Q: The target is an RNA methyltransferase from Bacteroidota, or possibly one domain of it: MAYNENTVQRIRGFLQHTGMDFYEKEMFRGICFMVDDKMCCAAHIDKASGANYLLCRIGDEAYAGALEKDYVIPMEFTGKSMKGYVYVIEDGFRSAKDLAYWLQLCVDFNPFAKRSKRK
The starting design is a 94-residue minibinder: MSFREEVEELIEELFRIARGDDGDPTDAQEIVMELSYKFPKNPEIKEILKRLFYLFSDLRDRLAPGPRPLDAKDREILRKARELVRELRRKANQ

A model of the two together, with the target as the first chain:
């Protein structure tokens, strides 16, 4: 279990400033930020490389475009991609402007994460 | 959350999907990944989790166009997933 405390604090600050209700949960070997009981984003240190990643759930619509960026990699399990989820390496979220870009995509997608009828 | 508790969460998610309530194959995939991260050393469990991930990926793709009643193929995918989760539950209780 590993995550960068500064990244966690930056995410927390963003979500608090936007007035979102959220909670934090240890998940995916890092700290996940849960909005409406769905994973929104997370801070994660890659075990193999030690790299500081931002995990973003941005949904299918934004997915292909996001993957065209050099600092974005797919979230994969046993060679199968988790569609709609990307890792952003630190160069892609280092500035406040860049972090806000990714976090806003996550926040914008989150209401659509549920495909069920209601509640 | 313990391995057993995560497996029970997965069972509940399967039930929600099968009922047509607010179930979501993507939520099931997240649980599968978390189980894999927490219990990385058992090859039998890893194989079960791989099969589950692929089944939920297939179901996600089939349901992506929009809400619809589950068809026979969706129900067959869910049947296979339930069998695998029962096996996973048995290993949790060993």
């Amino acid at each position: 279990m590993a995550y960068n405390e500064n990244t966690v604090q930056r995410i927390r600050g963003f979500l608090q400033h936007t007035g979102m209700d959220f909670y934090e949960k240890e998940m995916f070997r890092g700290i996940c930020f849960m909005v409406d009981d769905k994973m929104c984003c997370a801070a994660h240190i890659d075990k193999a490389s030690g790299a500081n990643y931002l995990l973003c759930r941005i949904g299918d619509e934004a997915y292909a475009g996001a993957l065209e960026k050099d600092y974005v990699i797919p979230m994969e399990f046993t060679g199968k991609s988790m569609k709609g989820y990307v890792y952003v390496i630190e160069d892609g979220f280092r500035s406040a402007k860049d972090l806000a870009y990714w976090l806003q995509l996550c926040v914008d997608f989150n209401p659509f994460a549920k495909r069920s009828k209601r509640k | 959350m313990s391995f057993r508790e995560e497996v029970e969460e997965l069972i509940e998610e399967l039930f929600r999907i099968a009922r047509g309530d607010d179930g979501d194959p993507t939520d099931a995939q997240e649980i599968v990944m978390e189980l894999s991260y927490k219990f990385p050393k058992n090859p039998e469990i890893k194989e079960i989790l791989k099969r589950l991930f692929y089944l939920f990926s297939d179901l996600r793709d089939r349901l992506a166009p929009g809400p619809r009643p589950l068809d026979a193929k969706d129900r067959e995918i869910l049947r296979k997933a339930r069998e695998l989760v029962r096996e996973l539950r048995r290993k949790a209780n060993q």
How does it sit on the target?

A: Every structure and outcome here is a computed prediction, not a measurement. The binder presents helices 2 and 3. Its M33, Y37 and F53 cover a largely nonpolar patch that includes target F28, M75, F77 and M82. Charged pairs lie around it, among them binder E30 with target R57 and binder R60 with target D60.

Q: Call the best design so far the template, with every swap made in the binder. Y37 rests on target F28 and R29, while Y54 touches target K80 and hydrogen-bonds to the target T78 backbone. Does Y37→M/Y54→H bring stronger binding?

A: No, predicted binding weakens greatly. M37 keeps both neighbours, but H54 lacks the hydrogen bond, and binder M33 leaves target M82. Losing the ring at 37 may matter, though the swaps cannot be separated.

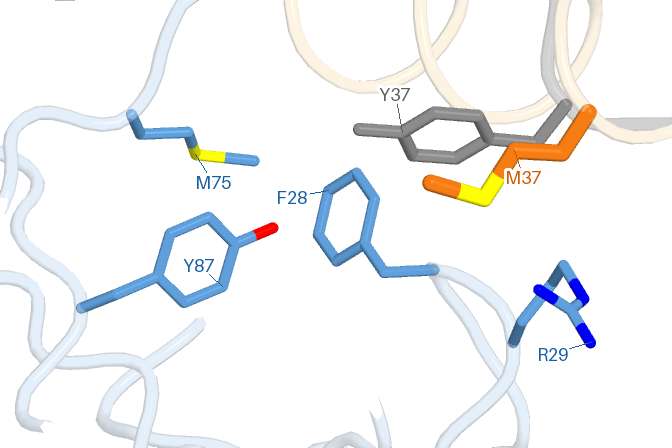
Y37→M beside target F28 and R29, with the old side chain gray, the new one orange and target residues blue. Here and below, any dashes link polar atoms that lie close in one sampled model; a bond that most other predictions lack is treated as absent in the text.

Q: Besides pairing with target R57, E30 lies against target F28 and hydrogen-bonds to target Y85. If the template acquires E30→D/Y37→R, which way does binding move?

A: Far downward, most likely. The mutant has no reliable placement, so its contacts are unknown. Aspartate may be too short for glutamate's partners, and arginine may repel target R29.

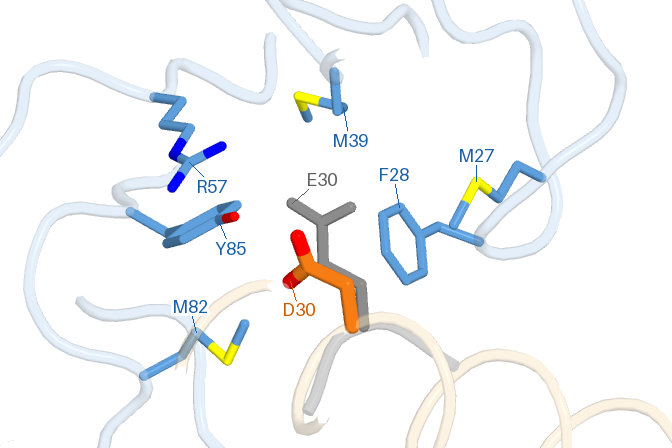
E30→D laid onto the template's pose, near target F28, R57 and Y85.

Q: R60, in helix 3, reaches both target D60 and the target K83 backbone. Good or bad for binding: R60→K?

A: Very bad, as modelled. Lysine keeps the backbone hydrogen bond but loses the salt bridge, and the binder shifts. Arginine's broad, branched tip probably serves two partners in a way that lysine's single amine cannot.

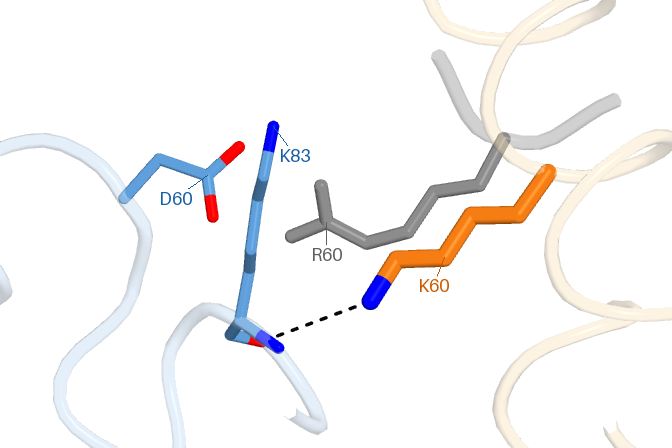
R60→K with target D60 and K83.

Q: M33 nestles among target F28, M75, F77 and M82, and L49 grazes that same F77. Does E30→N/M33→F/L49→Q strengthen binding?

A: No, expected binding falls sharply, and no dependable pose emerges. Removing the charge at 30 or forcing a rigid ring into methionine's space could each be responsible.

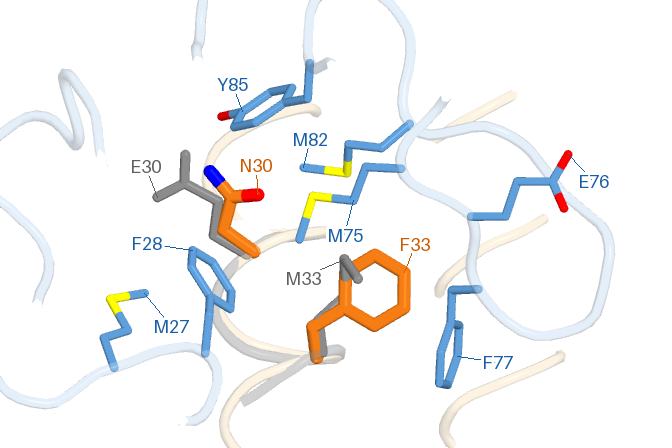
E30→N/M33→F laid onto the template's pose, among target F28, M75, F77 and Y85.

Q: S36, in helix 2, touches target F77, while L63, in helix 3, has no lasting target contact. Where would S36→T/L63→A take binding?

A: Downward, most likely. T36 still meets target F77 and A63 stays uninvolved, but binder M33 loses target M82. Threonine's extra methyl might disturb the nearby packing.

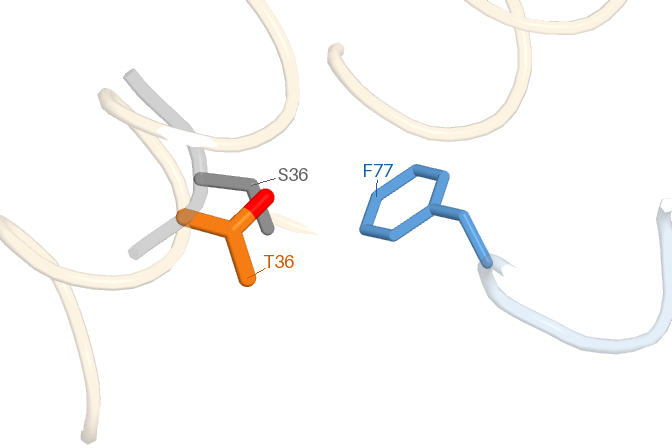
S36→T next to target F77.

Q: G20, in a loop, just brushes target K117, and R60 holds target D60 and K83. Is G20→K/R60→M good or bad?

A: Bad for predicted binding. K20 gains little and M60 loses both partners. Binder D27 picks up target S116, while binder Q29 leaves target M82. The loss of arginine's polar contacts is the likeliest cause.

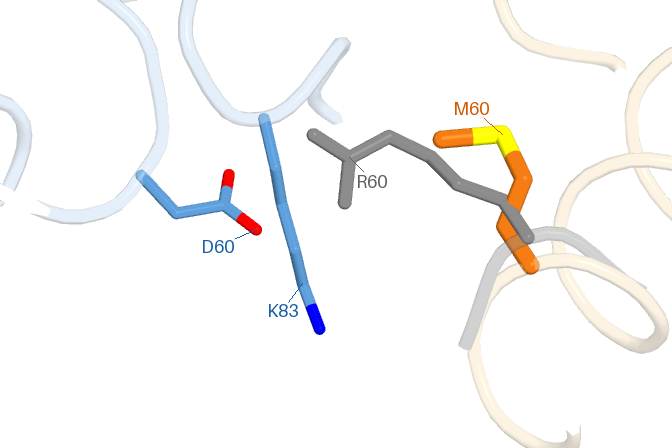
R60→M with target D60 and K83.

Q: Loop residue D22 only skims target R118. Does D22→Y give stronger binding than the template?

A: No, computed binding weakens. The binder shifts, tyrosine faintly touches target F28, R29, K47 and A48, and binder M33 loses target M82. Such glancing contacts apparently do not repay the displacement.

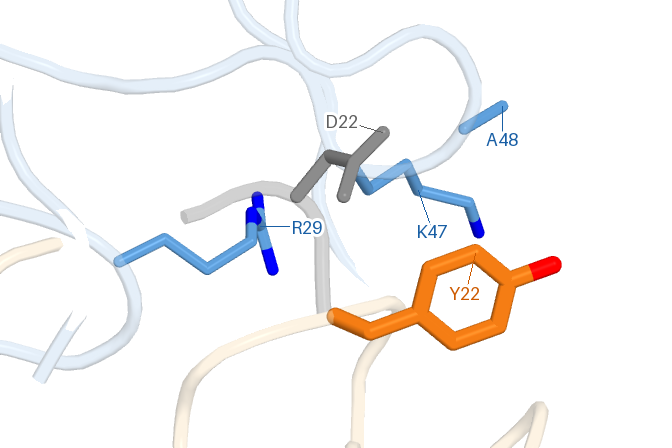
D22→Y near target R29, K47 and A48, with the template laid onto the mutant's pose.

Q: Suppose that loop position changes along with the partner of target R57, in D22→E/E30→Q. Which way does binding go?

A: Steeply downward, most likely. E22 gains a salt bridge to target K117. Q30 keeps target F28 and the hydrogen bond to target Y85, but forms no salt bridge, and binder M33 loses target M82. Since glutamine is nearly glutamate's shape, this suggests that the charge at 30 matters.

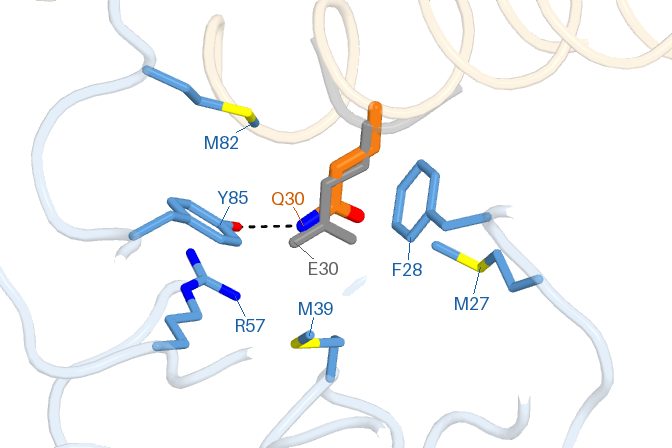
E30→Q among target F28, R57 and Y85.

Q: Y37, in helix 2, lies against target F28 and R29. Good or bad: Y37→W?

A: Good, by prediction, and this mutant becomes the template. W37 has the same partners, while binder E30 trades packing against target Y85 for target M27. The larger ring system probably covers the phenyl ring and arginine side chain more fully.

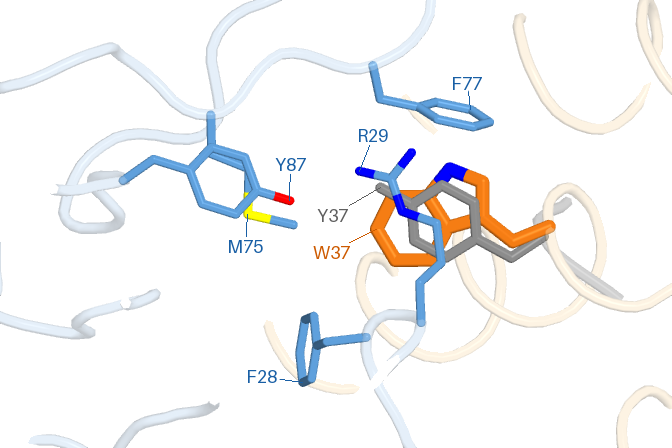
Y37→W beside target F28, R29 and F77.

Q: Here D27 grazes target K38, L49 grazes target F77, and Y54 meets target K80 and the target T78 backbone. Does D27→Y/L49→A/Y54→R strengthen binding?

A: Yes, stronger binding is predicted, and all three swaps join the template. Y27 brushes target S116, A49 settles against target F77, and R54 keeps only the backbone hydrogen bond. Relative to the previous template, binder E30 gains a salt bridge to target R57 and packing against target Y85 in place of M27. The small alanine may let helix 3 sit closer, but no single swap can take the credit.

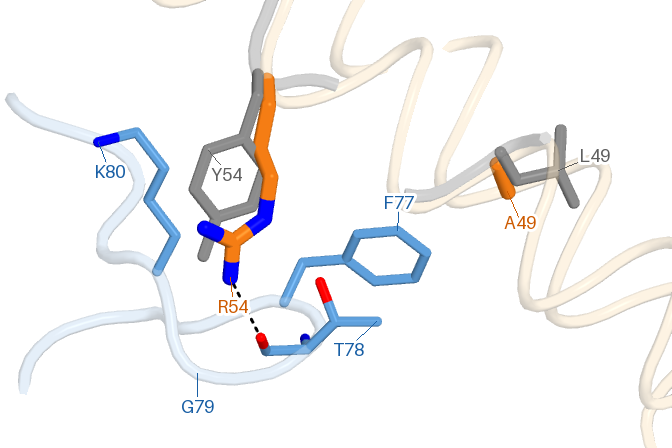
L49→A/Y54→R along target F77, T78 and K80.

Q: R16, in helix 1, sits near the like charge of target R118, and loop residue P65 has no steady partner. With R16→Y/P65→A, where would binding move?

A: Upward, most likely, so both are carried forward. Y16 lies against target R118, while A65 stays off the interface. Replacing repulsion with packing is a plausible reason, though the loop change may contribute.

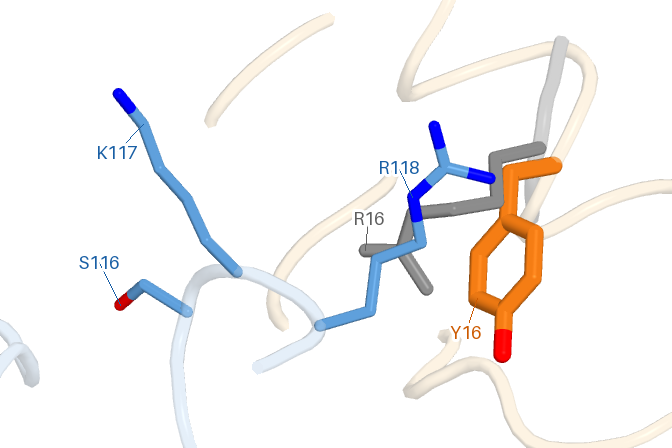
R16→Y near target S116, K117 and R118.

Q: F53, in helix 3, touches target F77, K80 and M82. Good or bad: F53→M?

A: Bad, as computed. Methionine reaches only target F77. Binder W37 now touches that ring too, but binder D22 and R54 lose hydrogen bonds to target K114 and T78. A flexible chain seems unable to span the site as phenylalanine does.

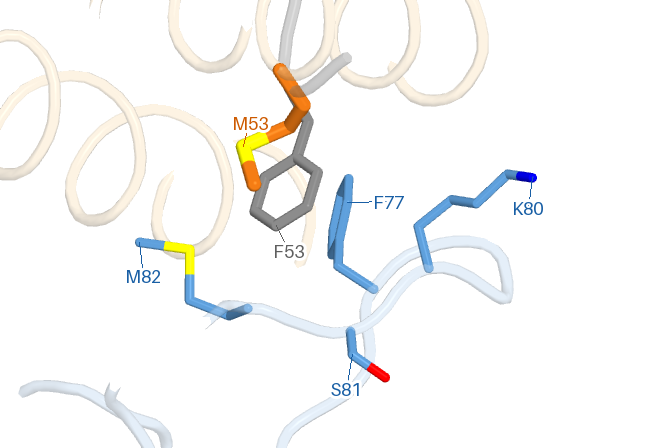
F53→M among target F77, K80 and M82.

Q: E9, in helix 1, skims target K117, and R54, beside F53, bonds to the target T78 backbone. Does E9→N/F53→L/R54→W improve binding?

A: No, modelled binding is much weaker. N9 has no steady contact, L53 retains only target F77, and W54 exchanges the hydrogen bond for packing against target K80. A new bond from binder S57 to that lysine apparently cannot compensate.

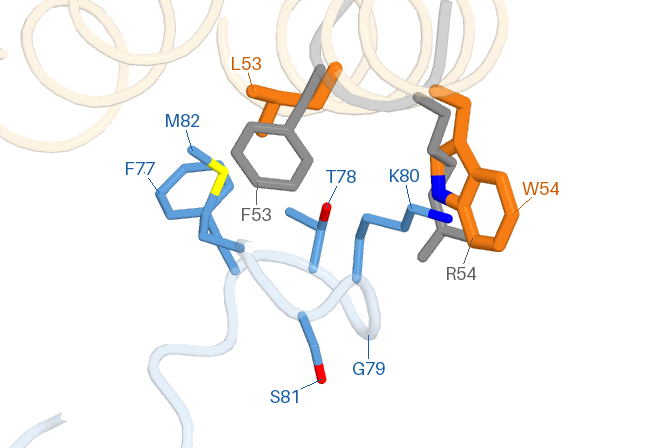
F53→L/R54→W along target F77, T78, K80 and M82.

Q: What if the template acquires F53→L alone, amid target F77, K80 and M82?

A: Binding most likely drops a long way, so this swap suffices for a large loss. Leucine misses target K80 and M82. Binder R54 loses its hydrogen bond and sits near the like charge of target K80. The site seems to need a broad, flat ring as well as hydrophobicity.

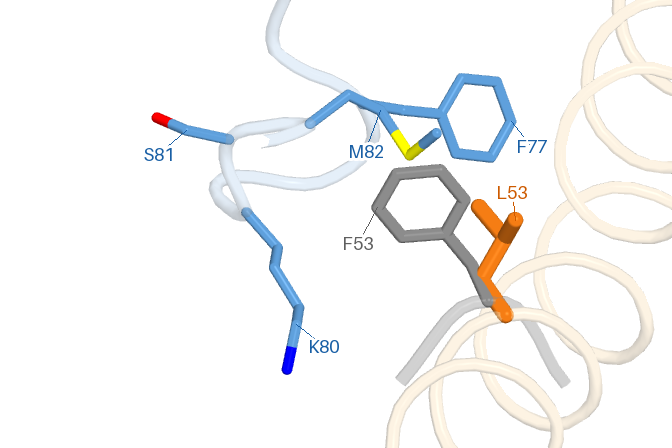
F53→L among target F77, K80 and M82.

Q: The D22 backbone bonds to target K114, T26 in helix 2 rests on target Y85, and R54 holds target T78. Good or bad: D22→F/T26→L/R54→I?

A: Very bad, in the prediction. F22 meets target R118, L26 adds target M82, and I54 meets target K80. However, binder positions 22, 23 and 54 lose their hydrogen bonds. The added nonpolar contact may not make up for a loosened loop.

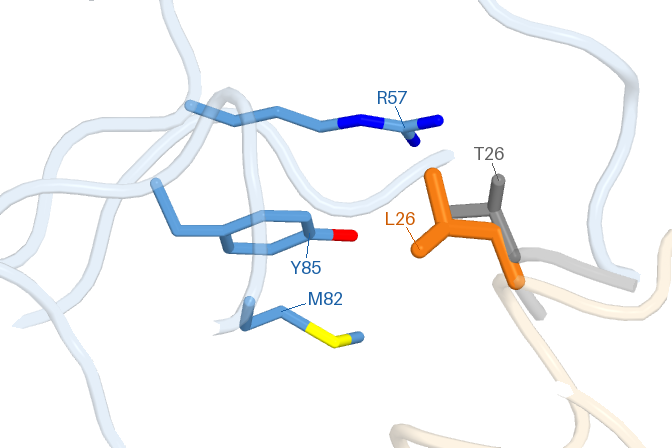
T26→L near target R57, M82 and Y85.

Q: E13, in helix 1, lightly touches target S116 through R118, and F53 spans target F77, K80 and M82. Does E13→D/F53→V bring stronger binding?

A: No, expected binding weakens greatly. D13 brushes only target R118, V53 keeps only target F77, and binder D22 and R54 lose their hydrogen bonds. Valine is probably too small, in line with the other replacements at 53.

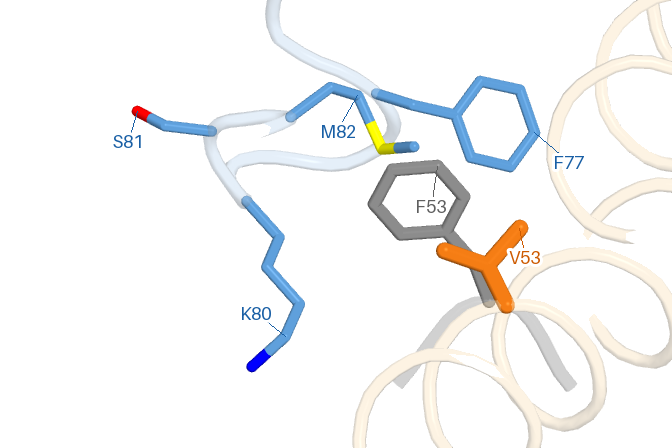
F53→V among target F77, K80 and M82.

Q: If R54→N alters the residue bonded to the target T78 backbone, which way does binding move?

A: Probably nowhere; it stays about level, and the template keeps arginine. N54 loses the bond and just grazes target K80, which binder S57 now leans on. Binder D22 also loses its bond to target K114. Both bonds therefore seem dispensable here, which points to lost packing as the trouble in the F53 mutants.

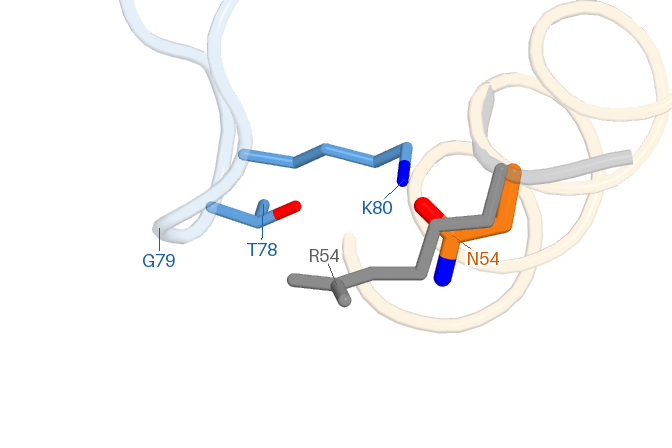
R54→N beside target T78, G79 and K80.

Q: With T26 against target Y85 and F53 against target F77, K80 and M82, is T26→D/F53→P good or bad?

A: Very bad for predicted binding. Binder D24 and D26 pair with target R57 while binder E30 loses it, and P53 touches only target F77. Besides removing the ring, proline may distort helix 3.

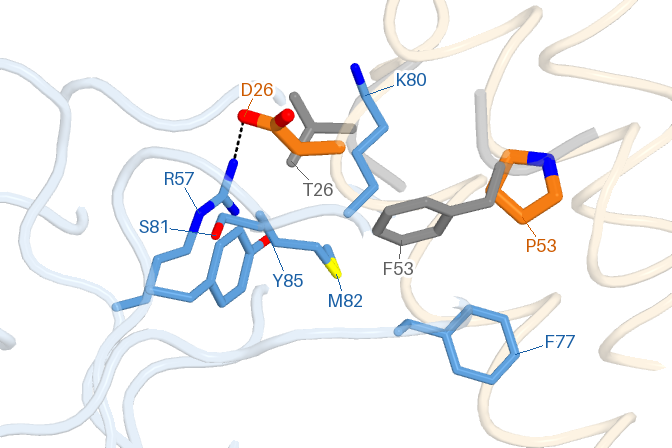
T26→D/F53→P with target R57, F77, M82 and Y85.

Q: Which design comes out best overall?

A: The one carrying R16→Y/D27→Y/Y37→W/L49→A/Y54→R/P65→A, predicted to bind far better than the start: MSFREEVEELIEELFYIARGDDGDPTYAQEIVMELSWKFPKNPEIKEIAKRLFRLFSDLRDRLAAGPRPLDAKDREILRKARELVRELRRKANQ

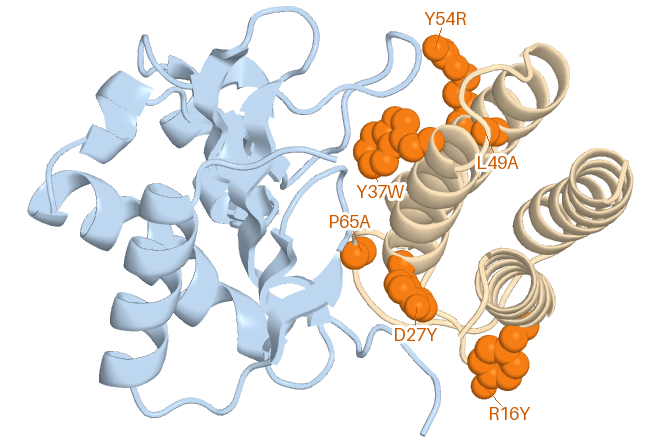
The whole final complex, with the target pale blue, the binder pale orange and side chains that differ from the start as orange spheres.

Q: What does this target want from a binder?

A: The predictions favor aromatic cover for its nonpolar patch: phenylalanine at binder position 53 across target F77, K80 and M82, and tryptophan at 37 against target F28 and R29. Single swaps support both. M33 packs into the same patch, though it is never varied alone. Nearby, they favor glutamate at 30 for target R57 and Y85, and arginine at 60 for target D60 and the target K83 backbone.

Tyrosines at 16 and 27, against target R118 and S116, and a small alanine at 49 also appear in the favored design, but their evidence comes only from combined swaps. Position 54 accepts arginine or asparagine about equally.

The predictions argue against aliphatic residues at 53, shortening or neutralizing E30, and replacing R60, even with lysine. New contacts at the rim do not rescue the mutants that give up these central ones.